# Reading a Helical Interface: A Minibinder on the Citrate Lyase Acyl Carrier Protein

The target is the acyl carrier protein of citrate lyase from Spirochaetota, possibly one domain of the full chain. It is the subunit that carries the acyl group while the enzyme cleaves citrate. Every structure and every binding effect below was computed, not measured at the bench.

Target sequence: MEFIKSEAGSLESSDCLVSVEPSENFILEIVSTVDKQFHELIINDIKSTIEKFKNQHGISELPLKVKIEDRGALSFALKARVMTALSRSIKR

The binder is a 91-residue helical minibinder.

Starting design: SENLTPEEREAEERKEEKEADRAQFVEVAESAVRKAKEGLPFTPAELFVVRRLNSGISLKEIIRRVSKAIDKYYDGESGKSLKELIEEAFN

Folding the sequences together gives this model.
Amino acid sequence: MEFIKSEAGSLESSDCLVSVEPSENFILEIVSTVDKQFHELIINDIKSTIEKFKNQHGISELPLKVKIEDRGALSFALKARVMTALSRSIKR
Amino acid sequence: SENLTPEEREAEERKEEKEADRAQFVEVAESAVRKAKEGLPFTPAELFVVRRLNSGISLKEIIRRVSKAIDKYYDGESGKSLKELIEEAFN
């Protein structure tokens, strides 16, 4: 399975921008403006979404860098942005 | 078609994002109900749903209002964030 560069979302207030690009190894980079006490929950949401994507496509090793620039997105929207960017990264 | 203009591609991408938002919220809402029945802890998003259920709003109505707020966010530029539009739906 081949991947291409993609993104979903925006850097607007209460949104997040998710960027995906091909990489030798899986890299997860998260930059968030919300209080640090919420970072663990955000990380868990992102990781569970990535695992769901991997399971849906039968992928054991994800050769992508995933970057999330969060500006306070609602949890469901953050997960939707991650899934959308990952889906867009699949070369047809 | 694969030969979309930039304007057409942007519209298709916006539609995809709207549909993904709707689907993800339905998943959150269904998970909240399941966890409530199983006595499992909630995420913040699931707690939002549980609080509205406890206030007497049906699950169907919660999903309808949030879906409508998502529609407003993507279809009309009110200048409001998705968060603000969702909050207004439950005022």

Helix 1 of the binder supplies most of the contacts. Along it, four acidic residues form salt bridges with basic residues of the target: Glu16 and Glu17 with Arg88, Asp21 with Arg81, and Glu27 with Lys52. Glu17 also hydrogen-bonds to the backbone of the target's Gly9, and Glu13 lies against Arg88. Further along the helix, Gln24 covers Phe76, Lys79 and Ala80.

The greasy centre of the interface is the target's Phe76. Binder residues Phe25, Ile70, Leu82 and Ile86 gather around it, drawn from three different helices. At the edge, Tyr74 on helix 3 hydrogen-bonds to Arg81, and Lys83 on helix 4 rests on Leu74.

Each mutant below is built on the working design, meaning the best one so far, and is compared with it.

## 1. Asp21Ala

The first mutation is Asp21Ala, on helix 1. It is predicted to be helpful, by a plain margin, and becomes the working design. Asp21 gives up its salt bridge with the target's Arg81, and the small Ala21 only grazes Phe76 and Ala80. The neighbours change too: Glu17 now bridges Arg81 as well as Arg88 but loses its hydrogen bond to Gly9, Ala20 settles on Ala80, and Tyr74 keeps touching Arg81 without its hydrogen bond. A likely reason is that Glu17 takes over the charge pairing, while alanine suits the nonpolar surface nearby.

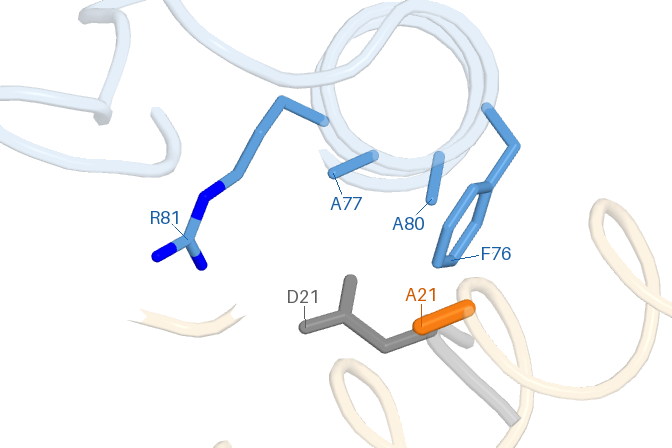
Asp21Ala beside the target's Phe76, Ala77, Ala80 and Arg81, with the old side chain in gray, the new one in orange and target residues in blue. Dashes in these pictures mark polar contacts in a single prediction; a bond that most other predictions lack is treated as absent in the text.

## 2. Glu13Lys/Phe25Met

This mutant carries two helix 1 mutations, Glu13Lys and Phe25Met. It is far less likely to bind, by the model, and the working design stands. Glu13 had lain against the target's Arg88 and Phe25 against Phe76; the model finds no reliable placement for either replacement. Lysine puts a positive charge near an arginine, and methionine gives up an aromatic ring, so either could plausibly hurt. Made together, they cannot be told apart.

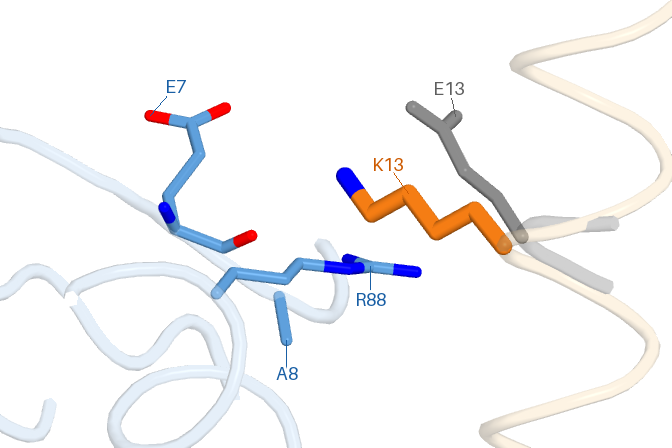
Glu13Lys, laid onto the earlier design's pose, near the target's Glu7, Ala8 and Arg88.

## 3. Tyr73Phe

On helix 3, the mutation is Tyr73Phe, which removes a single hydroxyl. The mutant underperforms in silico, plainly though not drastically, and is set aside. Tyr73 makes only slight contact with the target's Asp15 and Arg81, whereas Phe73 sits more fully against Asp15. More contact does not mean a better prediction here, perhaps because a purely nonpolar ring is a poor partner for a charged residue.

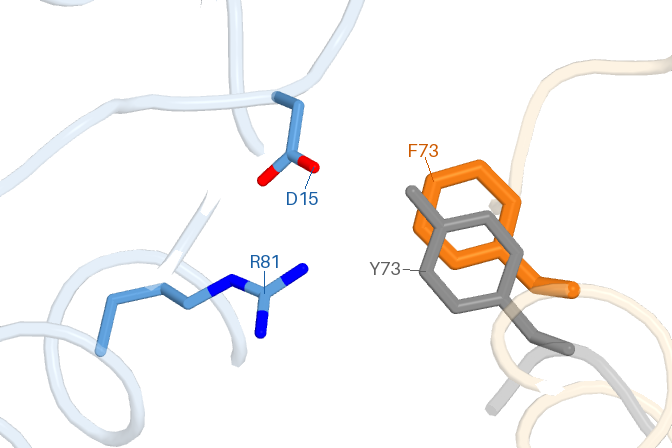
Tyr73Phe near the target's Asp15 and Arg81.

## 4. Tyr73Asn/Tyr74Phe

Two neighbours on helix 3 change together: Tyr73Asn and Tyr74Phe. The pair is predicted to be strongly harmful, and the working design is kept. Asn73 holds no lasting contact with the target, while Phe74 still lies on Arg81 as Tyr74 did. The loss of the aromatic ring at 73 is a reasonable suspect, but the pair does not prove it.

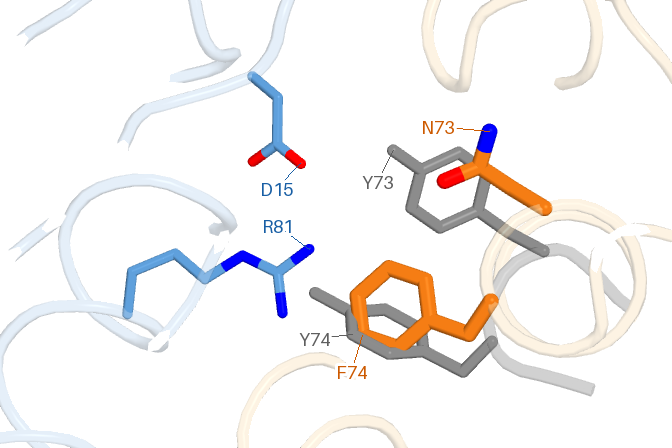
Tyr73Asn and Tyr74Phe near the target's Asp15 and Arg81.

## 5. Glu17Lys

Glu17Lys reverses a charge in the middle of helix 1. By the model, this mutant is much less likely to bind, and it is not carried forward. In the working design Glu17 forms salt bridges with both Arg81 and Arg88 of the target. Lys17 has no dependable modelled position, and the probable cause is simple: a positive side chain is repelled where a negative one was attracted.

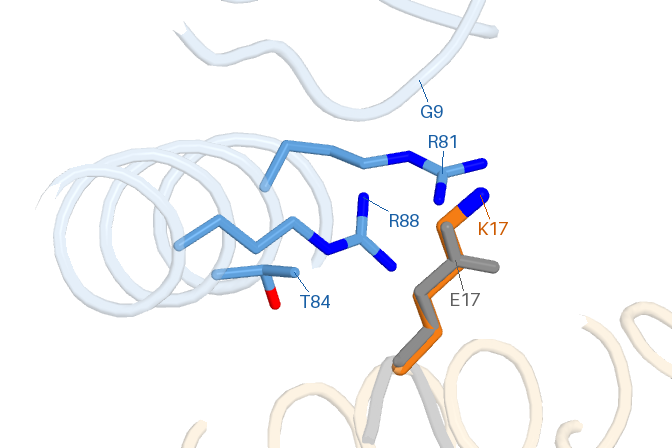
Glu17Lys, laid onto the earlier design's pose, near the target's Gly9, Arg81, Thr84 and Arg88.

## 6. Glu16Asp

Glu16Asp keeps the negative charge but shortens the side chain by one carbon. It falls far behind in silico, so Glu16 stays. Glu16 makes a salt bridge with the target's Arg88; for Asp16 the model offers no trustworthy arrangement. Since the charge is unchanged, the shorter reach is the likeliest explanation.

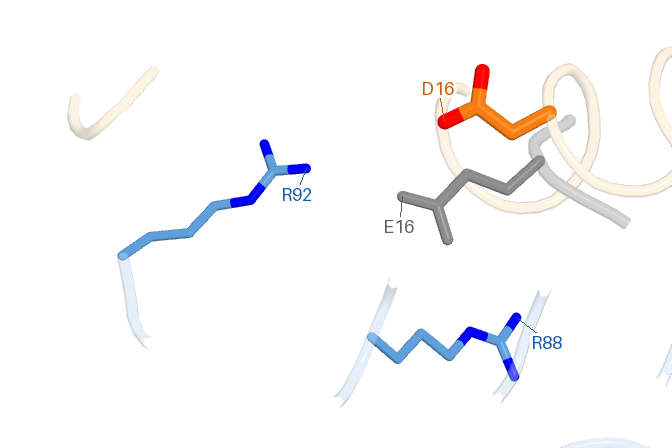
Glu16Asp near the target's Arg88 and Arg92.

## 7. Glu17Leu

Position 17 changes again, this time by Glu17Leu. The mutant is predicted to be severely harmful, and the working design is unchanged. The salt bridges from Glu17 to the target's Arg81 and Arg88 have no counterpart, because leucine carries no charge, and its placement is uncertain in any case. Together with the lysine result, this suggests that avoiding repulsion is not enough: the position seems to need its negative charge.

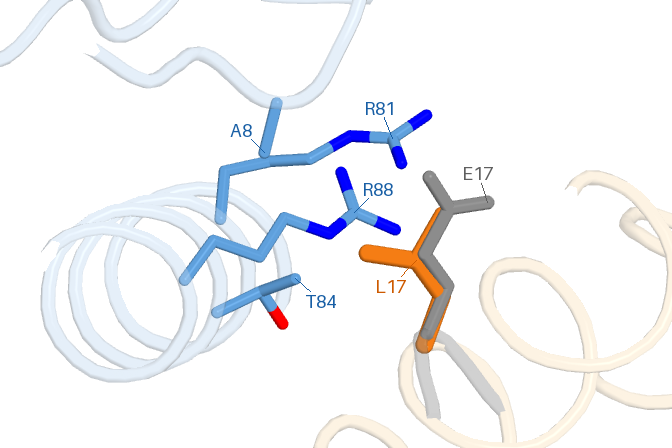
Glu17Leu, laid onto the earlier design's pose, near the target's Ala8, Arg81, Thr84 and Arg88.

## 8. Glu13Leu/Glu16Leu

Here two acids on helix 1 become greasy: Glu13Leu and Glu16Leu. The double mutant underperforms by a wide margin in silico and is dropped. Glu13 had rested on the target's Arg88 and Glu16 had bridged it; neither leucine is placed with confidence. Removing two negative charges beside an arginine probably costs attraction, though the share due to each mutation is unknown.

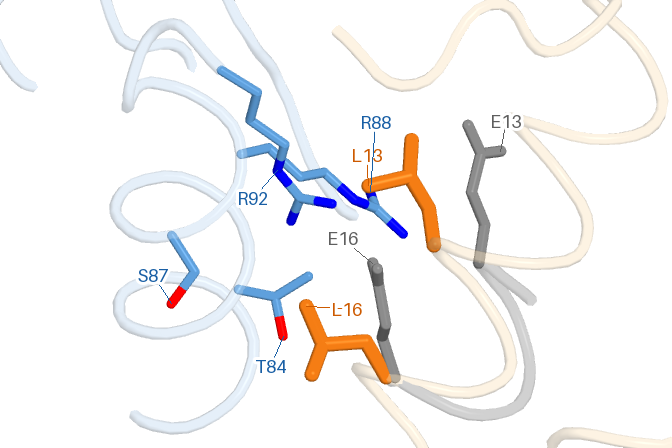
Glu13Leu and Glu16Leu, laid onto the earlier design's pose, near the target's Thr84, Ser87, Arg88 and Arg92.

## 9. Glu17Gln/Glu27Val

The mutations are Glu17Gln and Glu27Val, both on helix 1. The model rates this mutant far less likely to bind, and both glutamates remain. Glu17 pairs with the target's Arg81 and Arg88, and Glu27 with Lys52. Glutamine is close to glutamate in size but neutral, and valine is neutral and shorter, so each mutation removes the charge behind a salt bridge. Neither new residue has a firm predicted pose, and the effect of Glu27Val alone is not known.

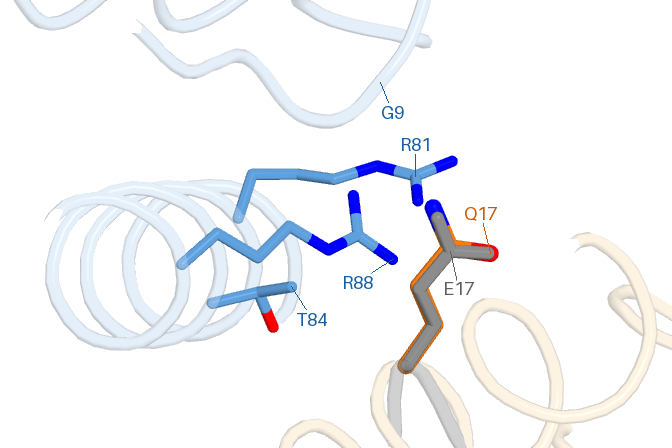
Glu17Gln, laid onto the earlier design's pose, near the target's Gly9, Arg81, Thr84 and Arg88.

## 10. Tyr73Leu

Tyr73Leu replaces an aromatic residue on helix 3 with an aliphatic one. It is predicted to be harmful, and heavily so; Tyr73 is retained. The tyrosine's light contacts with the target's Asp15 and Arg81 give way to a leucine whose position the model cannot settle. Leucine lacks both ring and hydroxyl, which may be why it fares worse against the working design than phenylalanine did.

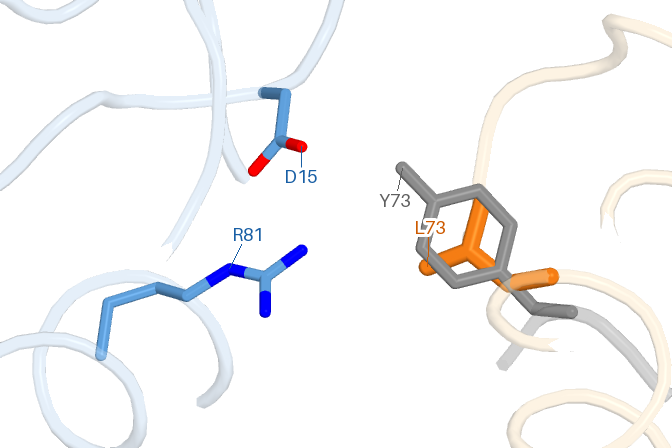
Tyr73Leu, laid onto the earlier design's pose, near the target's Asp15 and Arg81.

## 11. Tyr74Ile/Ser81Thr

This mutant combines Tyr74Ile on helix 3 with Ser81Thr in a loop. It outperforms the working design in silico by a large margin and replaces it. Ile74 no longer keeps a steady contact with the target, where Tyr74 had lain on Arg81. Thr81 sits against Ser13 and Ser14, where Ser81 had only brushed Ser14. Meanwhile Tyr73, itself unchanged, now hydrogen-bonds to Asp15 and rests on it, and Leu82 loses its contact with Leu74. The firmer contacts with the target's loop may account for the gain, but the two mutations are not separated.

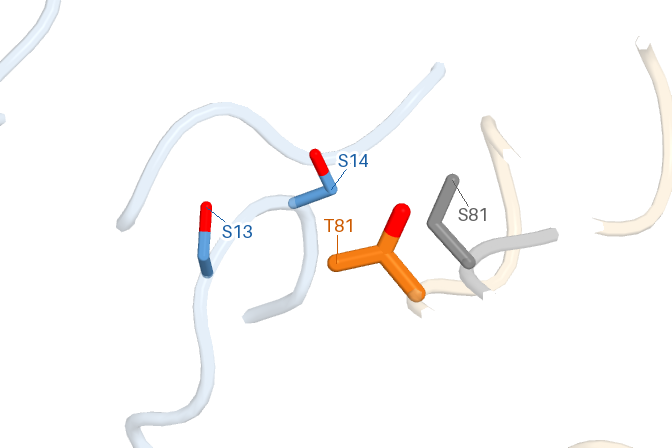
Ser81Thr near the target's Ser13 and Ser14.

## 12. Tyr73His/Thr81Leu

The mutations are Tyr73His and Thr81Leu. The mutant is much less likely to bind, by the model, and the working design holds. Tyr73 had its hydrogen bond to the target's Asp15, and Thr81 its contact with Ser13 and Ser14; neither replacement is confidently placed. Leucine is a poor chemical match for two serines, and histidine lacks tyrosine's hydroxyl, but the blame cannot be divided.

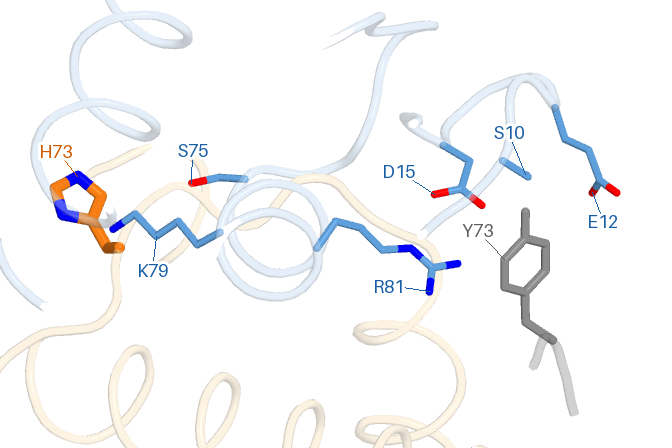
Tyr73His, laid onto the earlier design's pose, near target residues including Asp15, Lys79 and Arg81.

## 13. Phe25Trp

Phe25Trp enlarges an aromatic side chain on helix 1. The prediction is strongly unfavorable, and Phe25 is kept. Phe25 packs against the target's Phe76, while Trp25 has no well-defined pose. Tryptophan is aromatic too, so its extra bulk is the more likely problem.

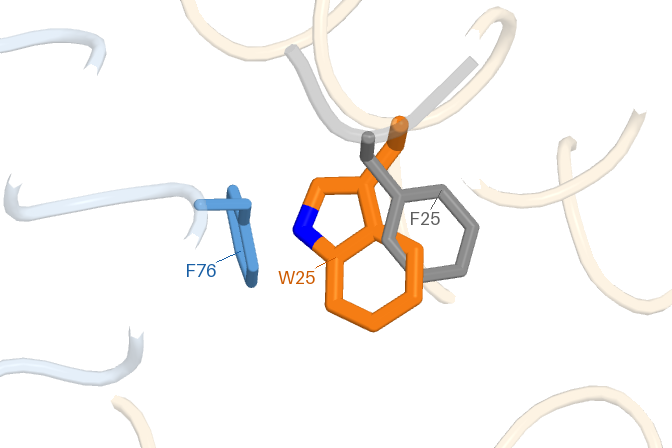
Phe25Trp, laid onto the earlier design's pose, near the target's Phe76.

## 14. Gln24Thr

Gln24Thr puts a smaller polar residue on helix 1. It is predicted to be helpful, by a plain margin, and is carried forward as the working design. Thr24 still covers the target's Phe76, Lys79 and Ala80, as Gln24 did, and its side chain adds a hydrogen bond to the backbone of Phe76. That extra bond, gained without losing contact, plausibly explains the improvement.

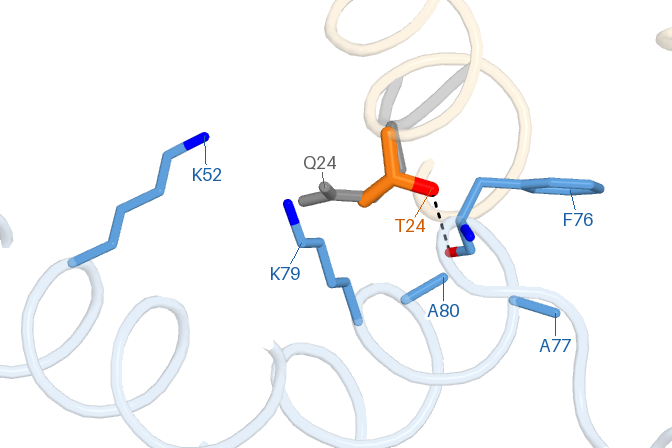
Gln24Thr near the target's Lys52, Phe76, Ala77, Lys79 and Ala80.

## 15. Val66Ile

Val66Ile adds one carbon on helix 3. It is predicted to be harmless, about level with the working design, which therefore stays in place. Both side chains only skim the target's Phe76, so a small change in size at this margin has little to act on.

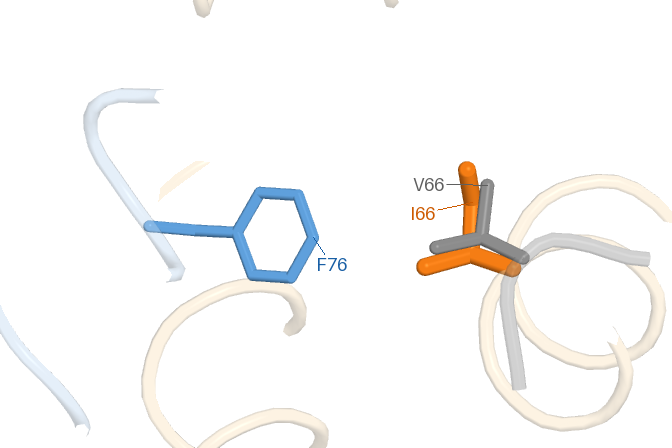
Val66Ile near the target's Phe76.

## 16. Ile74Asp

Ile74Asp places a negative charge on helix 3. It is predicted to be very harmful, and Ile74 remains. Asp74 makes only faint contact with the target's Arg81. Elsewhere, Glu17 loses its salt bridge with Arg81 and turns to Ala8 and the backbone of Gly9, Ala20 leaves Ala80, and Thr24 loses its hydrogen bond to Phe76. The weak new contact probably does not repay those losses.

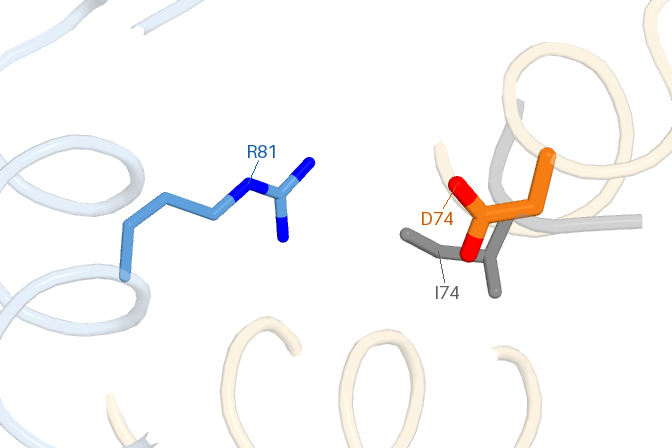
Ile74Asp near the target's Arg81.

## The Resulting Design

The best design overall carries Asp21Ala, Gln24Thr, Tyr74Ile and Ser81Thr. It is predicted to be far better than the starting design, and the model is confident in its interface.

Final design: SENLTPEEREAEERKEEKEAARATFVEVAESAVRKAKEGLPFTPAELFVVRRLNSGISLKEIIRRVSKAIDKYIDGESGKTLKELIEEAFN

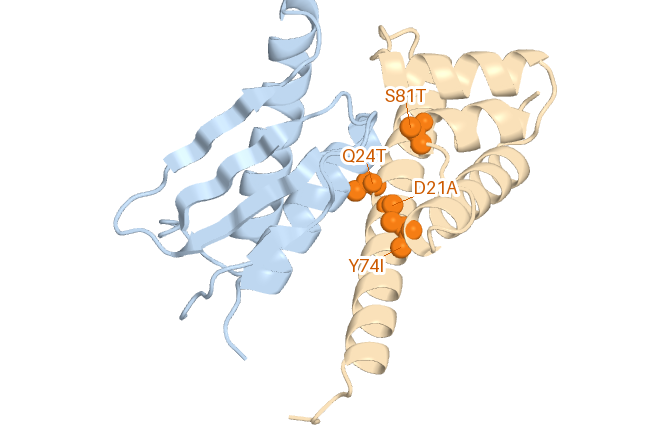
The whole final complex, with the target in pale blue, the binder in pale orange and the side chains that differ from the start as orange spheres.

## What This Target Wants from a Binder

The predictions favor a helix with an acidic face toward the target's Arg81 and Arg88. Glu17 is the clearest case: lysine, leucine and glutamine all fare far worse, though glutamine was tested only alongside Glu27Val. Position 16 favors glutamate's full length over aspartate. Glu13 and Glu27 look worth keeping, but they changed only in pairs. More acid is not always better, since aspartate is disfavored at both 21 and 74.

Around Phe76, the predictions favor nonpolar side chains of the right size. Phenylalanine suits position 25, and tryptophan does not. Alanine at 21 and threonine at 24 fit beside it, the latter adding a hydrogen bond. Ile70, Leu82 and Ile86 complete this core, though none of them was varied.

Near the loop containing Ser13, Ser14 and Asp15, tyrosine is the best residue tried at 73; even losing its hydroxyl is predicted to cost something. Threonine at 81 and isoleucine at 74 look favorable together, with their separate contributions unresolved.

What to avoid, by these predictions, is positive or neutral residues facing the arginines, shortened acids at 16, oversized rings against Phe76, and any replacement of Tyr73 that gives up its ring or its hydroxyl.